# Side-chain replacements in a minibinder against a DUF3455 domain protein

The starting design is a helical minibinder of 73 residues, set against a DUF3455 domain-containing protein from Methylococcaceae.

Target sequence: MLRMLLLGTLLLAGTAFAECQGPAAIKPPVGHEAFGAAHAQGEQIYQCTFSQGQYAWQYLAPEAVLRNNQGQVIGKHFAGPTWEAADGSKVTGKVLEKLDVSPDTSVPWLLLEAVGHEGKGLLAQTRFITRIKTVGGLPPVSGCNSNHLGSEKRVAYTADYVFFKAR

Starting binder: QEFDYKELSKFFTPKQLEEIKKEFKKLKKKGLSDPQAEFNVWFKAAKKYLGNFPKEFEKLYSKLQKSIDFTQQ

Folding the sequences together gives this model.
């Protein structure tokens, strides 16, 4: 905090600035309220691909366990992107906005819109999802070459997902 | 939108396309409508059956790749 001196003084304003812009930039539309949150622990999955003479780790999918504040498993998160609650209800999202809070270390914070639902349980009411407090999950910095084409790498990440419904 | 697989499909035999279709259906049954998952199916099919990625296939594959939002989720 204080160490961001120019930004620390601006960051008292500038911490409010970063914090306000972060939440505001990915905040759901007015008329929505949070009804659930989960701590995700898992991986972002990448595939070694080759296109136009370049080897690169191409993002493929998430895979994570969702936990409550007590550490109990309450669901899972996987390709779609999909969140599934313990009651079997599912929501599928689509990215609307992203915010690179710590682009050198962590995947961006996100606002997602719910675009599909399955089942009648908890997640059926979901209209928006935010991903915040992300740690890690960025693509591997090396190891994608002709010897590794088609291989998959899993990169650890954590994040908080917040689920929103219409008020 | 439903992919137009027509041009990509020309690189595979009918038997290979049947196996690709089965894999795609498995992903769809699991609820994977993620463009990354669809991209993965074609990449894996090319690696498994084509090996060397023919130039014409690579051009079509690259167009598909460019149409996808690869934001980590």
């Amino acid at each position: 905090m204080l160490r961001m001196l120019l930004l620390g003084t601006l960051l008292l304003a500038g911490t409010a600035f970063a914090e306000c812009q972060g939440p505001a930039a990915i905040k759901p539309p007015v008329g929505h309220e949070a009804f659930g949150a989960a701590h995700a622990q898992g991986e972002q999955i990448y595939q070694c691909t080759f296109s136009q003479g370049q080897y690169a780790w191409q993002y493929l999918a998430p895979e994570a366990v969702l936990r409550n504040n007590q550490g109990q498993v309450i669901g899972k998160h996987f390709a779609g992107p999909t969140w599934e609650a313990a009651d079997g209800s599912k929501v599928t999202g689509k990215v609307l906005e992203k915010l690179d809070v710590s682009p050198d270390t962590s995947v961006p914070w996100l606002l997602l819109e719910a675009v599909g639902h399955e089942g009648k349980g908890l997640l059926a009411q979901t209209r928006f999802i935010t991903r915040i407090k992300t740690v890690g999950g960025l693509p591997p910095v090396s190891g994608c070459n002709s010897n590794h084409l088609g291989s998959e790498k899993r990169v650890a990440y954590t994040a908080d997902y917040v689920f929103f419904k219409a008020r | 939108q439903e992919f137009d697989y027509k041009e990509l499909s020309k690189f595979f035999t009918p038997k290979q396309l049947e196996e690709i279709k089965k894999e795609f259906k498995k992903l769809k049954k699991k609820g994977l409508s993620d463009p990354q998952a669809e991209f993965n199916v074609w990449f894996k099919a090319a690696k498994k059956y084509l090996g060397n990625f023919p130039k014409e296939f690579e051009k079509l594959y690259s167009k598909l790749q460019k149409s996808i939002d690869f934001t980590q989720q």

The binder's third and fourth helices lie against the target around Thr49, Gln58, Leu60 and Leu149. Its C-terminal tail, Phe70 to Gln73, reaches a patch of the target that includes Tyr46, Tyr59, Val95 and Val107.

All structures and effects on binding described here come from computation, not experiment. Each variant is built on and compared with the best design so far, called the reference. Replaced residues always belong to the binder.

## 1. Positions 32, 34 and 66

This variant changes leucine 32 to tryptophan, aspartate 34 to tyrosine and lysine 66 to tyrosine. Only Leu32 has a steady contact, with target Ala79. If tested, the variant should come out behind the reference. It has no reliable modelled placement, so contacts cannot explain the loss.

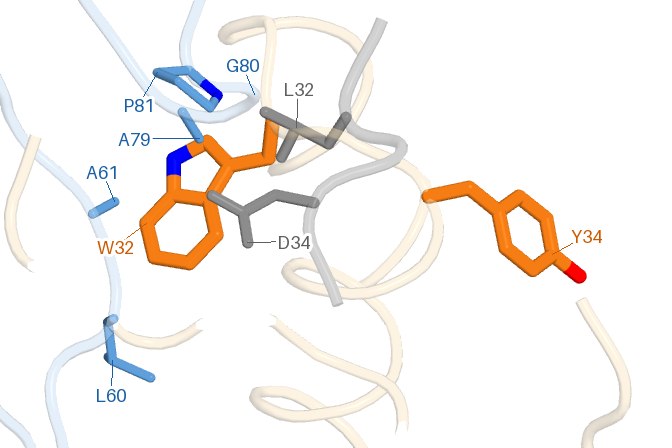
Leucine 32 to tryptophan and aspartate 34 to tyrosine, with old side chains gray, new ones orange and target residues, including Leu60, Ala79 and Pro81, blue. These views use one predicted model apiece and draw its polar contacts as dashes; the discussion ignores those that don't recur across predictions.

## 2. Positions 32, 39 and 58

Here leucine 32 goes to isoleucine, phenylalanine 39 to leucine and glutamate 58 to tyrosine. The originals respectively touch target Ala79, rest on Thr49 and hydrogen-bond to the Gln52 backbone. The prediction is a large regression. No dependable complex emerges, though tyrosine may be unable to reproduce the glutamate's bond.

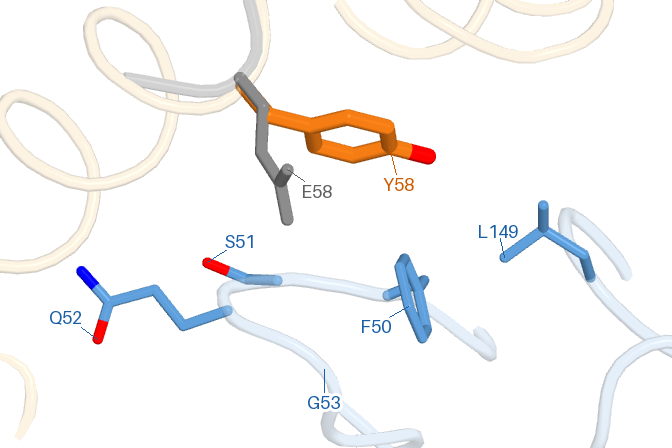
Glutamate 58 to tyrosine, overlaid on the earlier pose, beside target Phe50, Ser51 and Gln52.

## 3. Positions 47, 61 and 72

The replacements are lysine 47 to glutamate, tyrosine 61 to phenylalanine and glutamine 72 to glutamate. Lys47 lies on target Leu149, and Tyr61 grazes Thr49 and Phe50. Gln72 sits among target Tyr46, Tyr59 and Val107, hydrogen-bonding to Tyr46 and, through its backbone, to Arg131. Binding probably deteriorates sharply. The placement is uncertain, but both new charges could be costly beside nonpolar surfaces.

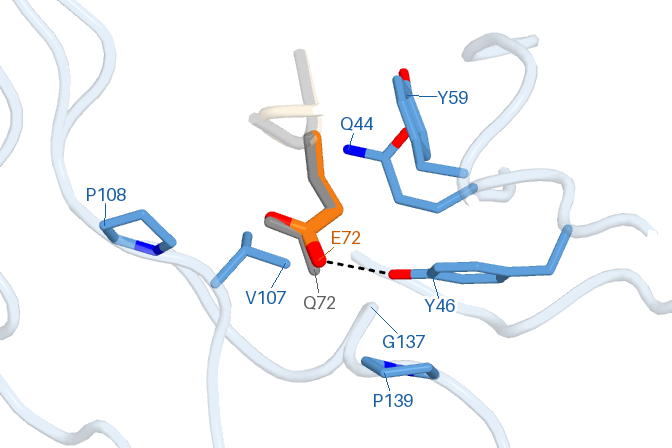
Glutamine 72 to glutamate among target Tyr46, Tyr59 and Val107.

## 4. Positions 44, 58 and 65

Changing lysine 44 to threonine, glutamate 58 to aspartate and glutamine 65 to leucine involves a salt bridge to target Glu152 and hydrogen bonds to Gln52, Ser51 and Gln58. The computed outcome is a heavy loss, with no trustworthy pose. Disturbing these polar links together may be too much.

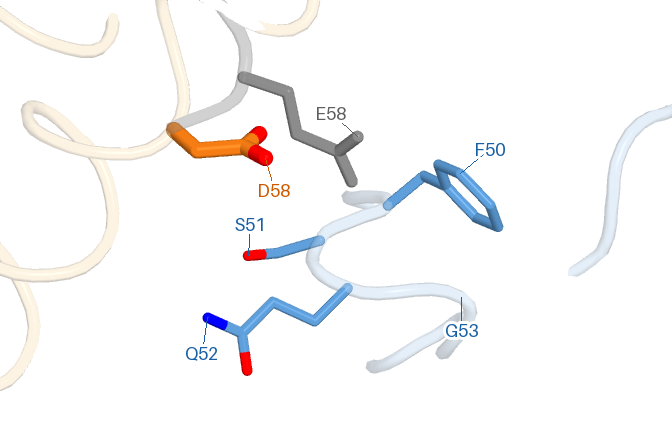
Glutamate 58 to aspartate, overlaid on the earlier pose, near target Ser51 and Gln52.

## 5. Positions 61, 71 and 73

The variant takes tyrosine 61 to histidine, threonine 71 to glutamine and glutamine 73 to leucine. Tyr61 is marginal. Thr71 touches target Val95 and Leu110 and bonds to Lys98, while Gln73 touches Pro81 and Val95 and bonds through its backbone to Tyr59, His77 and Tyr161. Once these are introduced, the predicted interaction weakens greatly. No position for the binder is well supported, perhaps because the tail no longer fits.

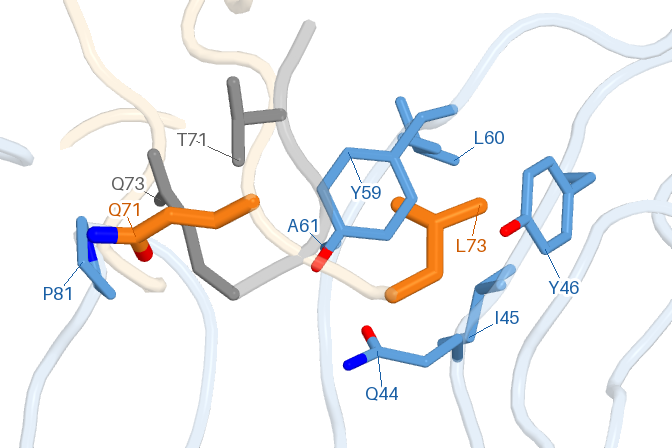
Glutamine 73 to leucine and threonine 71 to glutamine, overlaid on the earlier pose, with target Tyr46, Tyr59 and Pro81.

## 6. Positions 40, 58 and 72

Asn40 rests on target Leu60, Glu58 bonds to Gln52, and Gln72 occupies the tyrosine-lined site. Changing asparagine 40 to tyrosine, glutamate 58 to leucine and glutamine 72 to leucine probably impairs binding severely. The model offers no credible arrangement, although neither leucine could keep its predecessor's side-chain hydrogen bond.

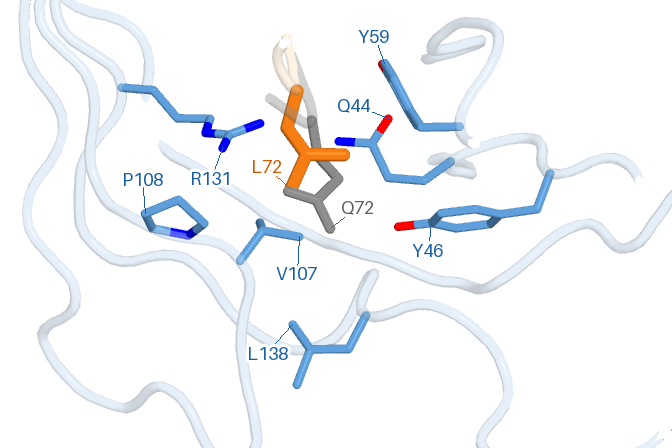
Glutamine 72 to leucine among target Tyr46, Tyr59 and Val107.

## 7. Positions 32, 58 and 72

Next, leucine 32 goes to phenylalanine, glutamate 58 to serine and glutamine 72 to valine, at the contacts with target Ala79, Gln52 and the tyrosine pair. In a test, this variant should fall far behind the reference. Its pose is unresolved, and the simultaneous change at 58 prevents a verdict on valine.

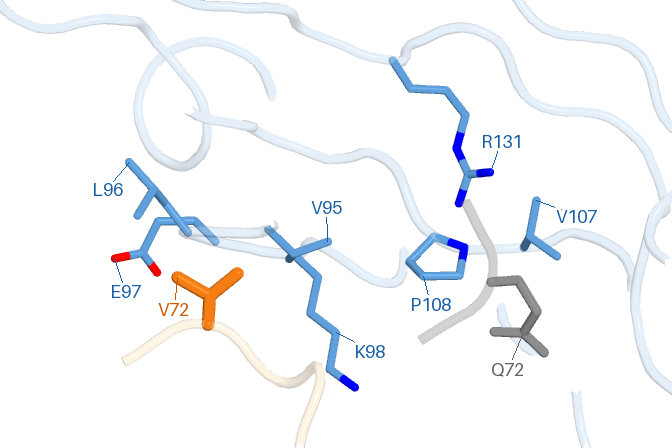
Glutamine 72 to valine, overlaid on the earlier pose, with target Val95, Lys98 and Val107.

## 8. Positions 30, 36 and 72

This variant changes lysine 30 to arginine, glutamine 36 to isoleucine and glutamine 72 to proline. Lys30 and Gln36 only brush target Phe78 and Leu60, whereas Gln72 bonds to Tyr46 and Arg131. The prediction is a large improvement, and the variant becomes the reference.

Arg30 bonds to the backbone of target Ala79, and Ile36 lies against Tyr59 and Leu60. Pro72 gives up the Tyr46 hydrogen bond but keeps the packing and the backbone bond to Arg131, and adds contact with target Gln44. Binder Leu32 moves from target Ala79 to Thr92 and Gly116, and binder Asp69 pairs with Lys98. Proline's ring suits aromatic neighbours and may stiffen the tail, but its share of the gain cannot be separated from the others.

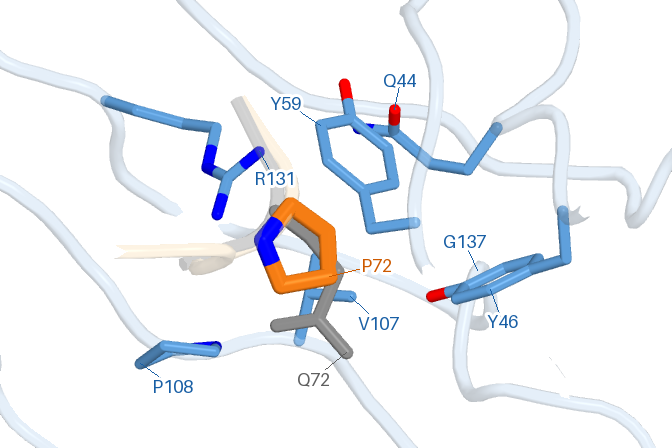
Glutamine 72 to proline among target Gln44, Tyr46, Tyr59 and Val107.

## 9. Positions 66, 69 and 72

The replacements are lysine 66 to leucine, aspartate 69 to asparagine and proline 72 to lysine. Lys66 skims target Gln52, Asp69 pairs with Lys98, and Pro72 nestles against the tyrosines. Binding probably deteriorates greatly. No convincing complex forms, plausibly because a salt bridge is removed and a flexible cation replaces the ring near target Arg131.

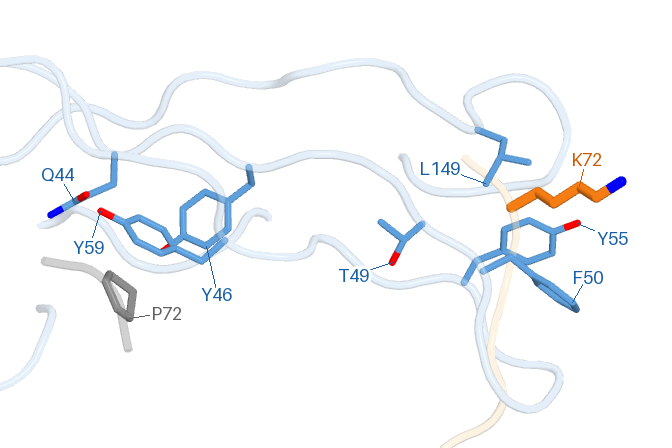
Proline 72 to lysine, overlaid on the earlier pose, with target Tyr46, Phe50 and Tyr59.

## 10. Positions 34, 43 and 65

Here aspartate 34 goes to serine, phenylalanine 43 to glutamine and glutamine 65 to alanine. Asp34 bonds to the backbone of target Gly80, Phe43 covers Gln47, Thr49, Leu149 and Gly150, and Gln65 bonds to Ser51 and Gln58. The computed outcome is a gain, and this variant is carried forward as the reference.

The binder shifts. Ser34 and Ala65 hold no steady contacts, while Gln43 bonds to the backbone of target Phe50 and packs against Phe50 and Leu149. Binder Arg30 now pairs with target Glu152, though close to the like-charged Arg154, and Asn40 meets Gln47. Leu32 leaves target Thr92 and Gly116, and Ile36 leaves Tyr59. The benefit may lie in the new seating as a whole.

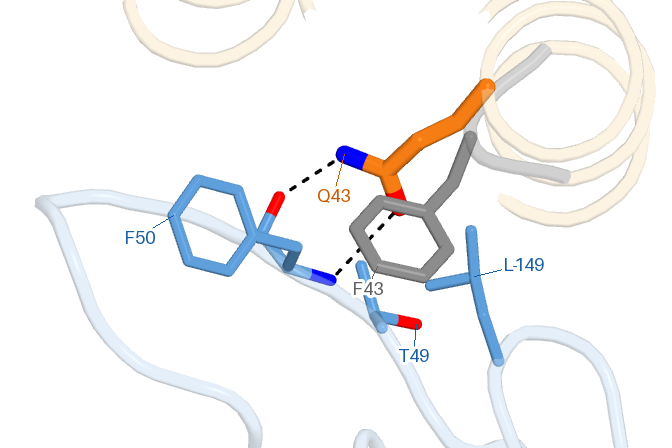
Phenylalanine 43 to glutamine, with the old binder overlaid on the new pose, beside target Thr49, Phe50 and Leu149.

## 11. Positions 47, 58 and 73

The variant takes lysine 47 to leucine, glutamate 58 to aspartate and glutamine 73 to asparagine. These sit at target Leu149, at Ser51 and Gln52, and at the Tyr59, His77 and Tyr161 site. With them in place, the modelled interaction weakens greatly.

Leu47 keeps its contact, but the shorter Asp58 loses its hold. Asn73 occupies the site between target Tyr46, Tyr59 and Val107, and Pro72 now touches Val95, suggesting that the tail slips out of register. Binder Asn40 and Tyr61 also lose their bonds to target Thr49 and Gln58.

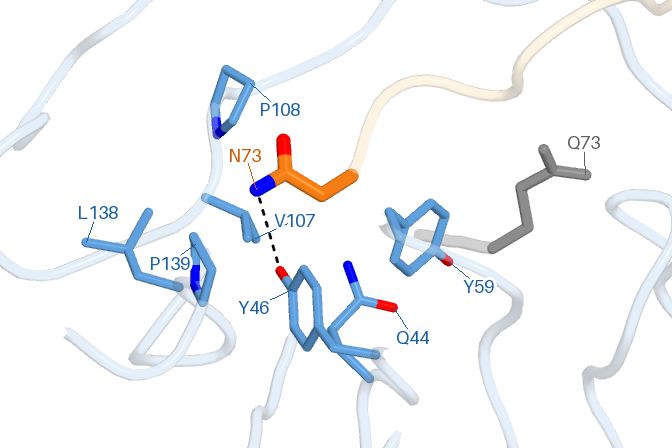
Glutamine 73 to asparagine, with the old binder overlaid on the new pose, among target Tyr46, Tyr59 and Val107.

## 12. Positions 40, 53 and 64

Asn40 bonds to target Gln47 and Thr49, Phe53 lies on Phe50 and Leu149, and Leu64 has no steady partner. Changing asparagine 40 to glycine, phenylalanine 53 to isoleucine and leucine 64 to valine probably impairs binding. Ile53 keeps both partners and Val64 stays clear, but Gly40 hardly reaches target Gln47. Loss of the amide's bonds is a likely contributor.

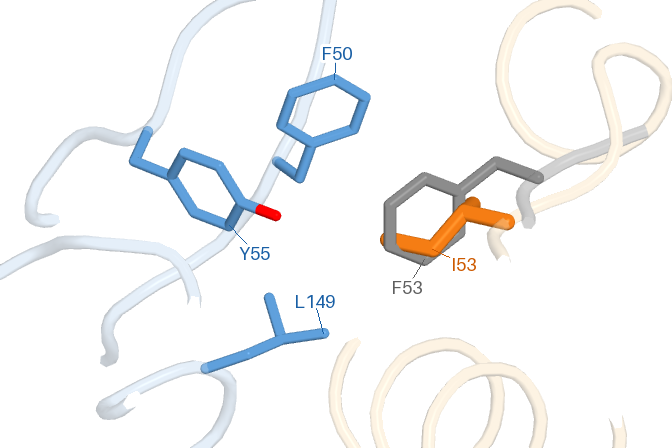
Phenylalanine 53 to isoleucine beside target Phe50, Tyr55 and Leu149.

## 13. Positions 47, 58 and 61

This variant changes lysine 47 to arginine, glutamate 58 to leucine and tyrosine 61 to phenylalanine. Lys47 touches target Leu149, Glu58 holds Ser51 and Gln52, and Tyr61 touches Ser51 and bonds to Gln58. If tested, it should trail the reference by a wide margin.

Arg47 moves to target Phe50, while Leu58 and Phe61 disengage, probably for want of hydrogen-bonding groups. Binder Asn40 trades target Gln47 and Thr49 for Gln58, and Ile36 gains Tyr59 and Leu60, evidently without compensating.

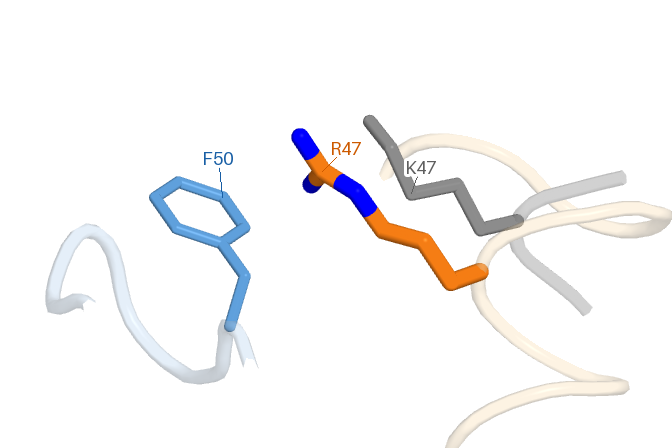
Lysine 47 to arginine, with the old binder overlaid on the new pose, beside target Phe50.

## 14. Positions 45, 62 and 70

The replacements are alanine 45 to isoleucine, serine 62 to aspartate and phenylalanine 70 to serine. Only Phe70 has a steady partner, target Gln58. The prediction is a steep regression.

Ile45 makes no lasting contact and Asp62 gains a bond to target Gln52, but Ser70 only skims Gln58 and Tyr59. Binder Asn40 loses its bond to target Thr49, and Glu58 its packing on Ser51. The missing ring may have braced the start of the tail.

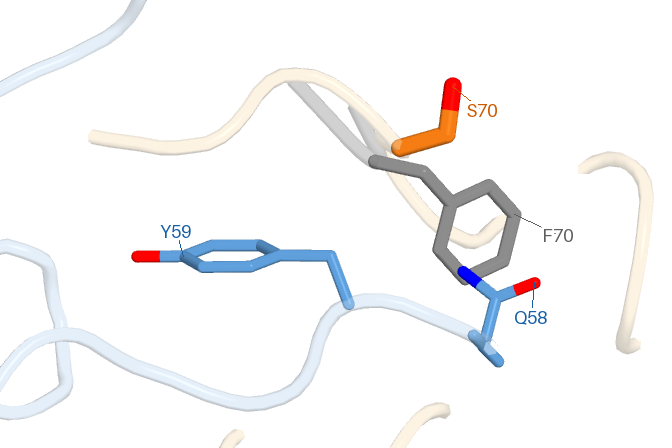
Phenylalanine 70 to serine beside target Gln58 and Tyr59.

## 15. Positions 34, 39 and 47

Here serine 34 goes to aspartate, phenylalanine 39 to methionine and lysine 47 to glutamate. Ser34 is free, Phe39 grazes target Thr49 and Phe50, and Lys47 rests on Leu149. Binding probably deteriorates sharply.

The binder shifts as Asp34 regains target Gly80. Met39 has no steady contact, and Glu47 only brushes Leu149 and Gly150. Binder Arg30 parts from target Glu152 and Arg154, and Asn40 loses its bond to Gln47. Aspartate may favor a poorer seating, though its effect is not isolated.

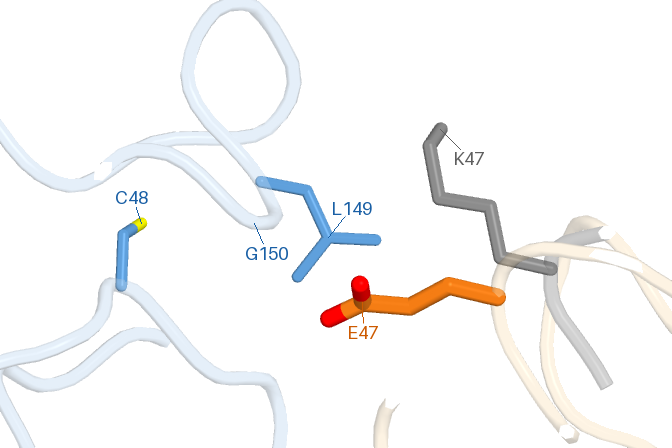
Lysine 47 to glutamate, with the old binder overlaid on the new pose, near target Leu149 and Gly150.

## 16. Positions 31, 37 and 58

The variant takes glycine 31 to alanine, alanine 37 to threonine and glutamate 58 to lysine. The first two lightly touch target Ala79 and Leu60, while Glu58 holds Ser51 and Gln52. The computed outcome is a large loss.

Ala31 and Thr37 remain peripheral, and Lys58 disengages, probably because it cannot accept a hydrogen bond as glutamate can. Binder Asp69 regains target Lys98, but Asn40 loses Thr49 and Gln43 its packing on Phe50.

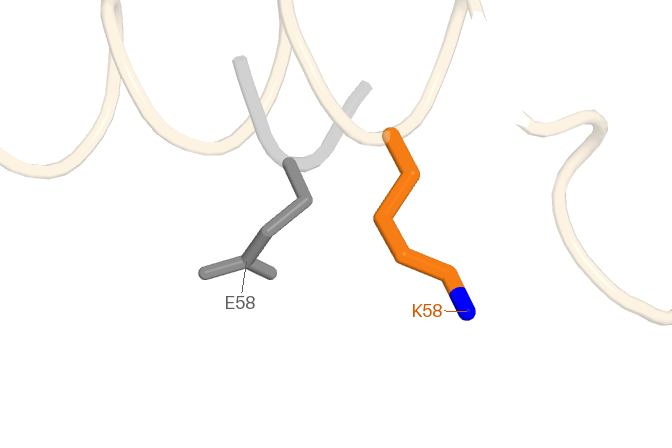
Glutamate 58 to lysine, with the old binder overlaid on the new pose and no target residue near enough to draw.

## 17. Positions 36, 53 and 72

This variant changes isoleucine 36 to valine, phenylalanine 53 to lysine and proline 72 to aspartate. The originals pack on target Gln58, on Phe50 and Leu149, and against the tyrosine pair. Once these are introduced, the predicted interaction weakens drastically. No reliable pose remains, plausibly because charges enter two largely nonpolar sites.

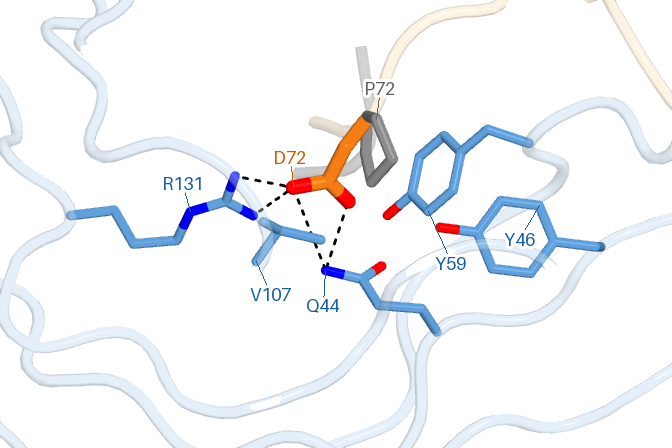
Proline 72 to aspartate among target Tyr46, Tyr59, Val107 and Arg131.

## What the target favors

The best design is variant 10, which has a confidently modelled interface and is predicted to bind far better than the start. It carries Arg30, Ile36 and Pro72 from variant 8, together with Ser34, Gln43 and Ala65.

Final binder: QEFDYKELSKFFTPKQLEEIKKEFKKLKKRGLSSPIAEFNVWQKAAKKYLGNFPKEFEKLYSKLAKSIDFTPQ

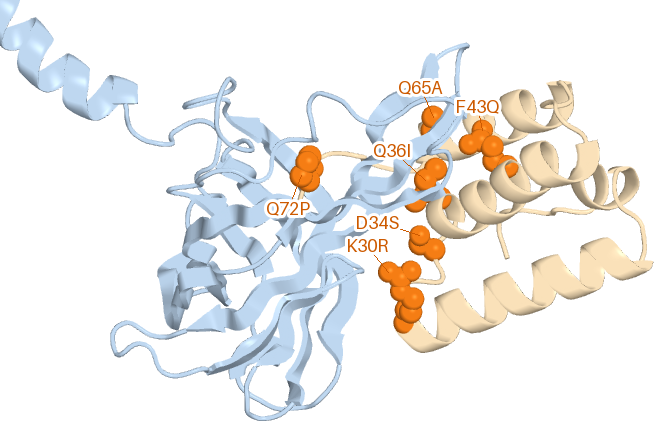
The final complex, with the target pale blue, the binder pale orange and side chains that differ from the start as orange spheres.

Because replacements always come in groups, preferences at single positions are inferences. In the binder's tail, the predictions favor an aromatic ring at 70, threonine at 71 against target Lys98 and Leu110, and proline at 72 against Tyr46 and Tyr59. Glutamine at 73 goes with the register in which its backbone bonds to target Tyr59, His77 and Tyr161.

Along the target's Gln47 to Gln58 stretch, they favor hydrogen-bonding side chains of suitable reach: binder Asn40, Gln43, Glu58 and Tyr61, with Ile36 adding packing. Target Phe50 and Leu149 suit a nonpolar residue at 53, and Leu149 also takes the hydrocarbon stem of Lys47. Arginine at 30 pairs with target Glu152 in the seating that accompanies small, neutral residues at 34 and 65.

The predictions argue against charge at 53 or 72, glutamate at 47 and removal of the side chain at 40. They also argue against replacing Glu58, since every variant that does so, even with aspartate, is computed to bind far worse.